# Replacements in a minibinder against a Flavobacterium WxL domain-containing protein

The target was a WxL domain-containing protein from Flavobacterium, possibly a single domain of it.

Target sequence: MGLSTHYINGNSSGQQTNHIKVTSNNGYEINVRATTEYFSLNGNMTTLPVNTIMIATSLGDDLTGSGSAAPASLQINSAVPLSTSNTNIVSSGEGESARGFHVTYSIPASQTSNYLNKEPGTYTTNVIYTVVPQ

Starting binder sequence: SSSIKIELDENGRLKIIINLQIIVEYSREEEEEDEDKDKEKEKPKITLKISPSEIEVVVKLKKSN

Backbone model:
């Protein structure tokens, strides 16, 4: 009797603390996308979708050391799938100095079946973050 | 490849573009040596890594008009 929960229990990068650090004198947005719809393996496009990756974003530290609260206008889209379309993860109507954002990349349990029939190997794609000052 | 680029769109708005790589290492671990070579329960292992793990963007615009 196999224990499926054992196989799929820990598919996460772990939290990348202050993965993105922003200093801006203007309001800004942060968008994310993948460069390809499918992962590559050994230089070849595969059928493994990049949207098996979830991007979880949360408020990070005030890295100036002053401990200032984030602006009330700050909005975080806290969980989005990776895709080739730009997806907004952060929107702020005000600038900040040395604001961090924590990011975790994960493969949700609902997506792990996509991996069981794939060739073992090192799969890659690129992630593009776009910071747009307002 | 990892890169940071600065672009202007058709409306002259600034865009800072950061390129990172997601790496998924997928393997099927064998328990130990193959006493029986019984593969009824291969142990899939998926390791997810991001490179680089930190990016910093500094935007200092002199004007806001």

All structures and binding effects here were computed rather than measured, and they may be mistaken.

Step 1. The binder received I16E and S53A. I16, on strand 2, had paired its backbone with target V131 and rested against P133, while the binder's loop residue S53 had made a backbone hydrogen bond to target H19. The variant underperformed the starting design in silico and was set aside. It could not be placed on the target with confidence. A charge beside nonpolar valine and proline was a plausible cause, though the two replacements were not separated.

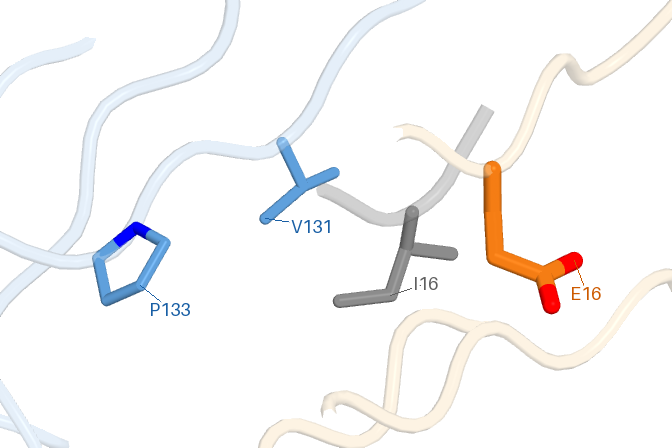
Binder I16E near target V131 and P133, with the old side chain gray, the new one orange and target residues blue. Throughout, dashed lines are the polar contacts of just the one model drawn; the text goes by what most predictions agree on, which may be fewer bonds.

Step 2. N19E changed a strand 2 asparagine that had hydrogen-bonded to target N126 and lain against both N126 and I128. It was predicted to be tolerated, and the starting design remained the running best. Glutamate kept those contacts, although binder I18 stopped packing against target Y129. The site apparently accepted either an amide or a carboxylate as a hydrogen-bonding partner.

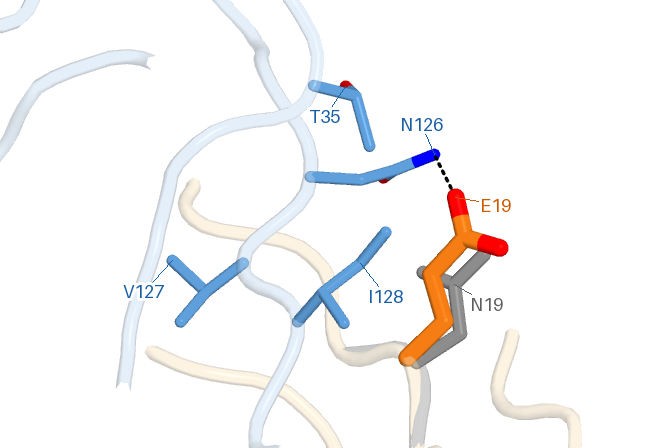
Binder N19E with target T35, N126, V127 and I128.

Step 3. I22Y put a phenol ring on strand 2, where isoleucine had sat among target F39, Y105 and V127 and paired its backbone with T125. The replacement was predicted to be damaging and was dropped. No reliable bound arrangement emerged. This largely nonpolar patch may have lacked room for the full length of tyrosine, or a partner for its hydroxyl.

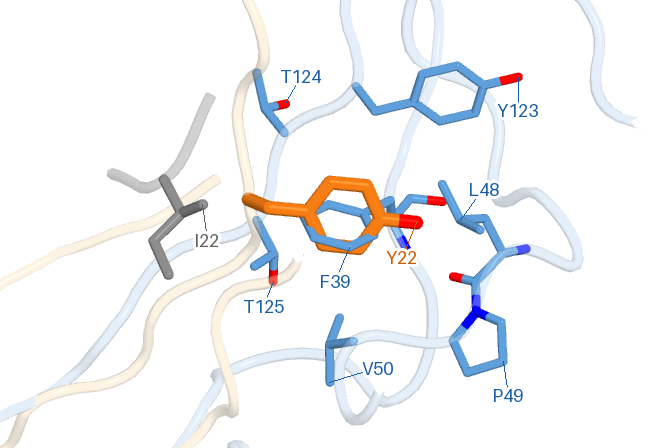
Binder I22Y, overlaid on the earlier pose, with target residues including F39, Y123 and T125.

Step 4. K43I replaced a strand 3 lysine that had only grazed target Y7. It made no appreciable difference in silico and was not kept. Isoleucine found no lasting contact with the target, and binder I22 lost touch with target F39. Position 43 probably lay too near the edge of the interface for a nonpolar side chain to bury useful surface.

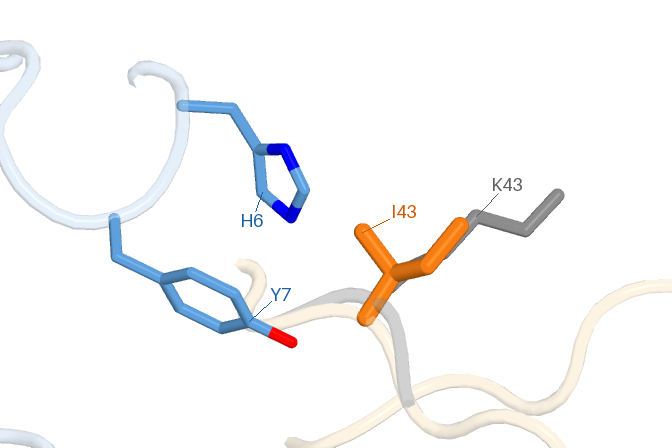
Binder K43I beside target H6 and Y7.

Step 5. I23L and I50E came together. On strand 2, I23 had leaned on target T124, and on strand 3, I50 had lain against target H19 and Y105. The pair underperformed in silico and was discarded. The complex was too uncertain to show new contacts. Stripping water from a carboxylate beside those rings could have been costly, but a contribution from I23L could not be excluded.

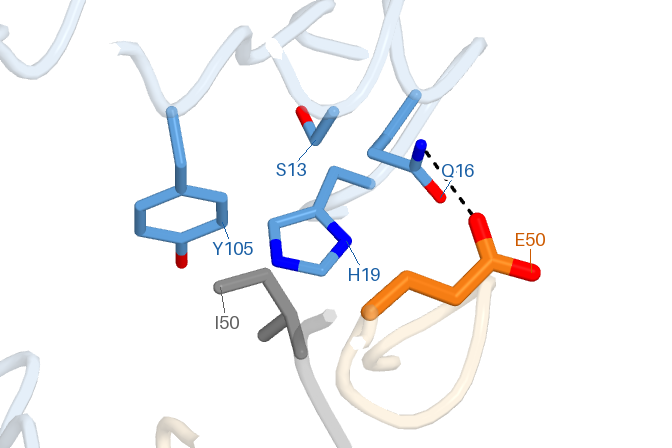
Binder I50E with target S13, Q16, H19 and Y105.

Step 6. Strand 4 took I55G and V57I. Binder I55 had formed backbone hydrogen bonds with target H19 and K21 and touched I20; binder V57 had continued that ladder with target K21 and T23 and touched V131. The combination was predicted to be damaging, so the running best stood. The variant had no dependable placement. Glycine removes the side chain and favors strands poorly, so it may have loosened the pairing, or the larger I57 may have crowded its neighbors.

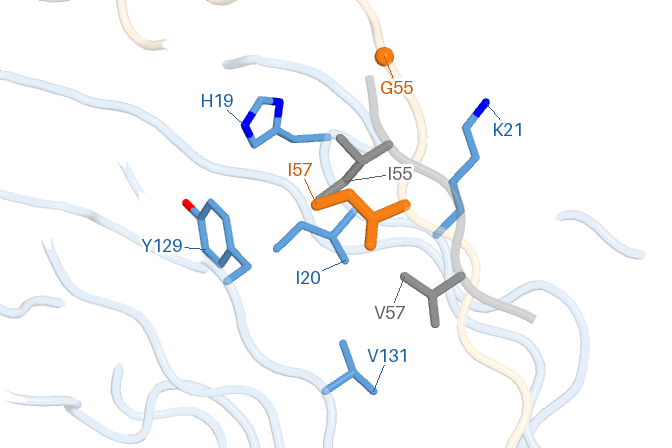
Binder I55G and V57I, overlaid on the earlier pose, with target H19, I20, K21, Y129 and V131.

Step 7. L20K and L61A replaced two binder leucines. L20, on strand 2, had paired with the backbone of target V127 and pressed against Y129. L61, in a loop, had made a backbone hydrogen bond to target N25 and touched N26 and P133. This variant underperformed by a wide margin in silico and was rejected. Its position on the target was unresolved. A lysine charge in the middle of a nonpolar strand face was a likely burden, perhaps compounded by the surface lost with alanine.

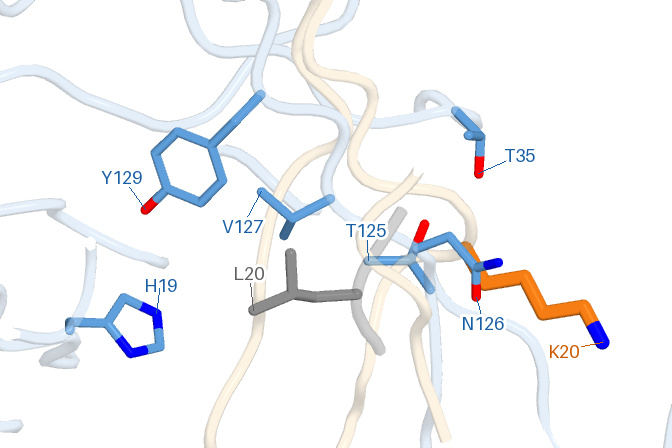
Binder L20K, overlaid on the earlier pose, with target residues including H19, V127 and Y129.

Step 8. I50S and E54H altered strand 3 and the following loop. Binder I50 had contacted target H19 and Y105, and binder E54 had formed a salt bridge with target K21. Together they were predicted to be damaging, and neither was retained. No trustworthy contacts could be read. Serine offers little nonpolar surface and histidine carries no negative charge, so either could have removed a useful interaction.

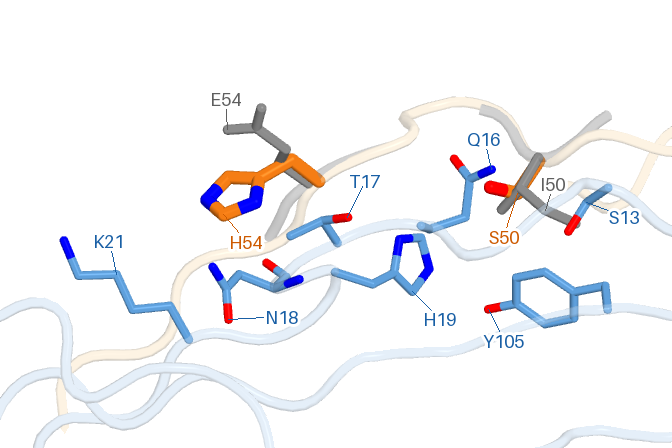
Binder I50S and E54H with target residues including H19, K21 and Y105.

Step 9. I22P and S27W both fell on strand 2. I22 had touched target F39, Y105 and V127 while pairing with the T125 backbone, whereas binder S27 had scarcely reached target P120. The design underperformed in silico and went no further. It did not settle convincingly on the target. Proline lacks a backbone amide hydrogen and probably interrupted the strand pairing, although the bulky tryptophan was not tested alone.

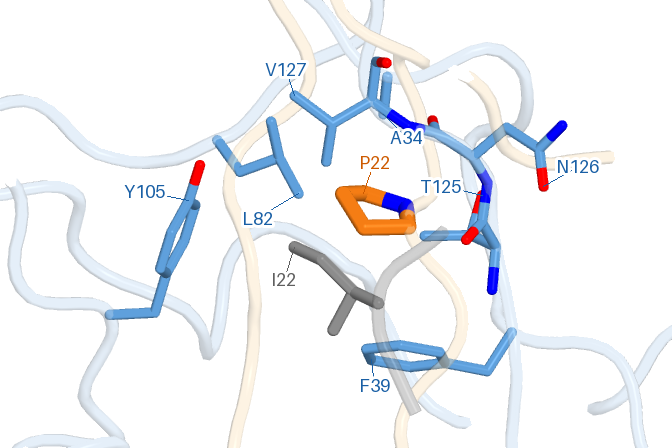
Binder I22P, overlaid on the earlier pose, with target residues including F39, Y105, T125 and V127.

Step 10. I17V shortened a strand 2 residue that had brushed target I128, Y129 and T130, and I50M changed the strand 3 residue lying against target H19 and Y105. The pair was predicted to be damaging and was left out. The binding geometry became uncertain. Both replacements preserved nonpolar character, which suggested that shape or strand preference also mattered; flexible methionine may have been a poor substitute for branched isoleucine.

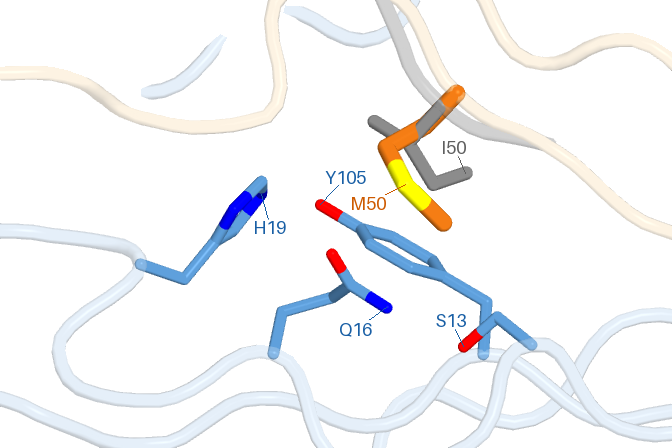
Binder I50M with target S13, Q16, H19 and Y105.

Step 11. E42A removed a charge from strand 3, at a position without a persistent target contact. It was predicted to be tolerated but did not displace the running best. Alanine likewise stayed clear of the target, which probably explained the indifference. Binder P44 and I46 lost their respective contacts with target Y7 and N11 at no evident cost.

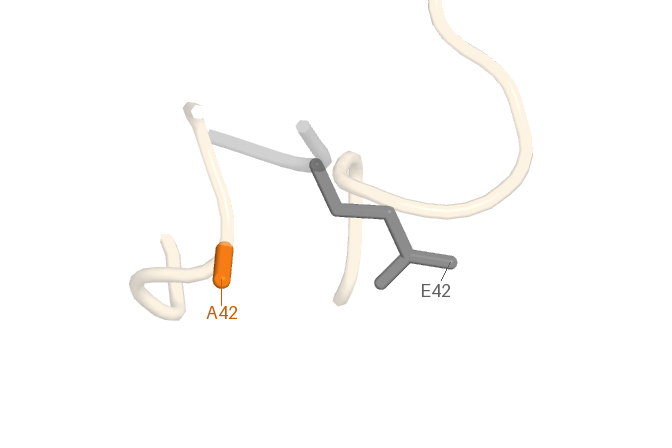
Binder E42A, with the old binder overlaid on the new pose and no target residue close enough to draw.

Step 12. R28F was combined with V58I. R28, on strand 2, had hydrogen-bonded to the backbone of target L116 and rested on P120, while V58, on strand 4, had touched target T23. The variant underperformed in silico, leaving the starting design in place. No credible complex was obtained. A phenylalanine side chain cannot supply arginine's hydrogen bond, a plausible reason, though the effect of V58I remained unknown.

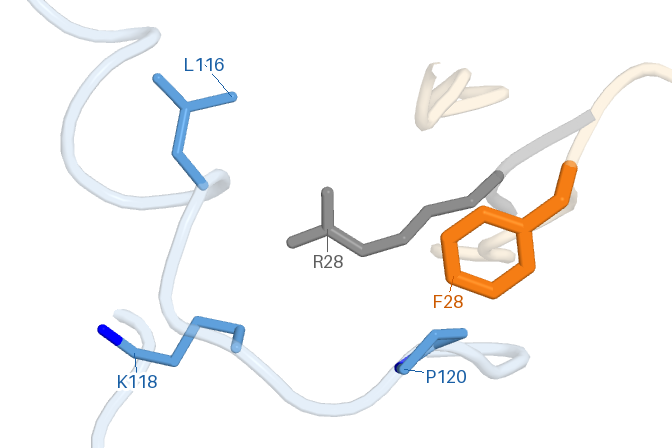
Binder R28F, overlaid on the earlier pose, with target L116, K118 and P120.

Step 13. Strand 2 received I18L and I23S. Binder I18 had met target Y129 through both backbone pairing and packing, and binder I23 had leaned on target T124. The pair was predicted to be advantageous and became the running best. L18 kept both interactions, while S23 only skimmed target T122, Y123 and T124. Binder V24 gained contact with target Y115, and binder I22 lost target F39. Leucine may have fitted the tyrosine ring better, or serine may have suited a more exposed position; the contacts did not settle which.

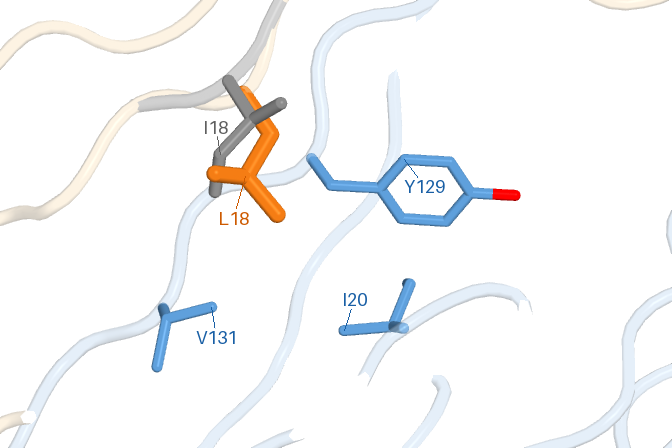
Binder I18L with target I20, Y129 and V131.

Step 14. R13D and K43S were added to this new running best. R13, on strand 2, had lightly touched target Q134, and K43, on strand 3, had grazed target H6 and Y7. The result underperformed in silico, and both were dropped. D13 held no stable target contact, although S43 settled against target Y7. Since losing the lysine had been tolerated in step 4, the charge reversal at position 13 was the likelier cause, but serine was never tried alone.

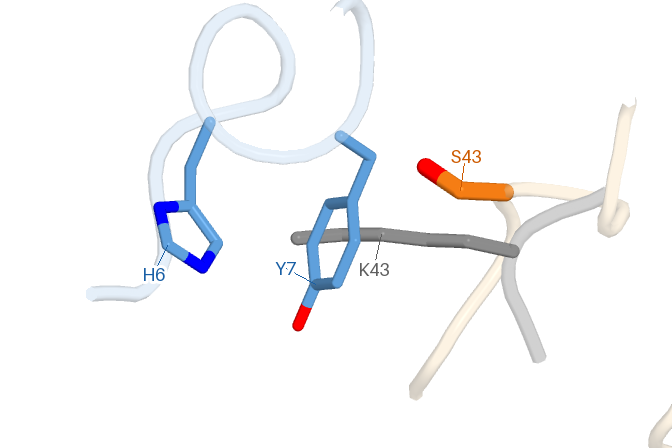
Binder K43S beside target H6 and Y7.

Step 15. I46L and K60H were tried together. I46, on strand 3, had nestled among target N11, I107 and Y115, and the binder's loop residue K60 had just reached target N25. The variant outperformed the running best by a large margin in silico, and both replacements were carried forward. L46 and H60 kept the same partners, while binder V24 gained contact with target I107. Leucine's different branching may have let the strands fit more closely around I107, but such similar contacts did not explain the size of the gain or assign it to either replacement.

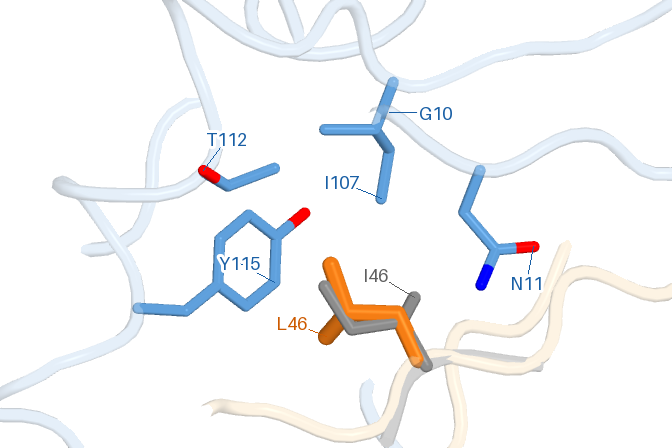
Binder I46L with target G10, N11, I107, T112 and Y115.

Step 16. I22F was made alone on strand 2. In the running best, I22 had touched target I53, Y105, T125 and V127 and paired with the T125 backbone. The replacement was predicted to be advantageous and was adopted. Phenylalanine kept all of this and also reached target F39. Elsewhere, binder P44 gained target I8 and lost L116, while binder Q21 and V24 lost target T124 and Y115, respectively. The ring probably filled the nonpolar pocket more completely. That pointed to the hydroxyl as tyrosine's problem in step 3, although the surrounding binder had changed since then.

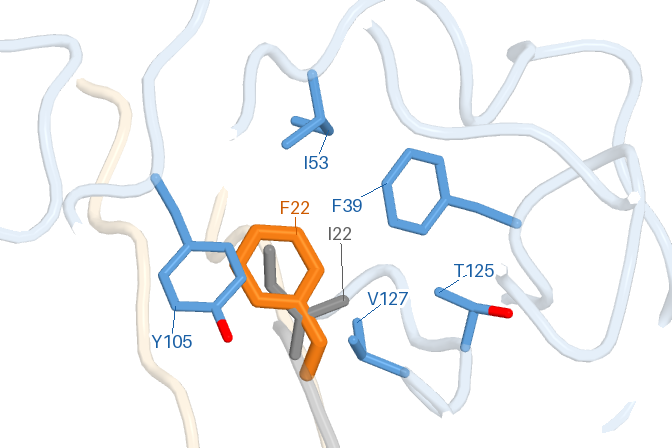
Binder I22F with target F39, I53, Y105, T125 and V127.

The overall best design carried I18L, I22F, I23S, I46L and K60H. It far outperformed the starting design in silico, and its interface was predicted with confidence.

Final binder sequence: SSSIKIELDENGRLKIILNLQFSVEYSREEEEEDEDKDKEKEKPKLTLKISPSEIEVVVHLKKSN

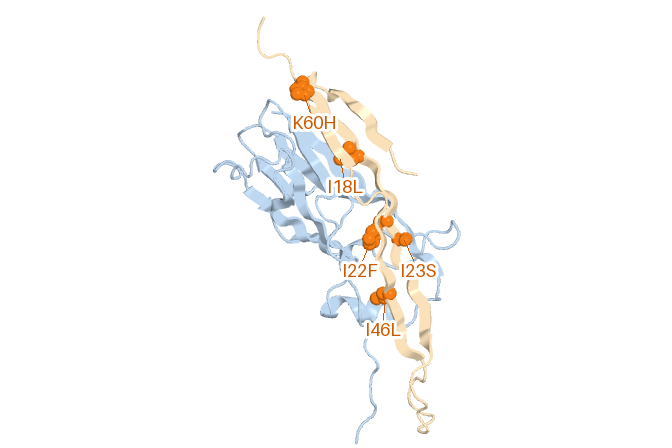
The whole final complex, with the target pale blue, the binder pale orange and side chains that differ from the start as orange spheres.

The predictions favored a binder that paired backbones with two stretches of the target: strand 2 along target G121 to V131, and strand 4 along target H19 to N25. Alternating nonpolar side chains accompanied this pairing, namely binder I16, L18, L20, F22 and V24 on one strand and I55, V57 and V59 on the other. The clearest single preference was for phenylalanine at binder position 22, among target F39, I53, Y105 and V127. On strand 3, the favored design placed aliphatic L46, L48 and I50 along the surface bearing target Y115, I107 and Y105. Binder Y26 and L48 made broad contacts but were never varied.

Around this core, the predictions favored keeping polar partners: binder R13 for target Q134, binder R28 for the backbone of target L116 and K118, and binder E54 for target K21. Binder positions 19, 42 and 43 each tolerated a replacement. Designs fared worse in silico with charges at binder positions 16, 20 or 50, serine or methionine at 50, tyrosine at 22, or proline at 22 or glycine at 55 in the paired strands. Except for the tyrosine, these warnings and the case for those polar partners rested on double replacements, so the share owed to each position remained an inference.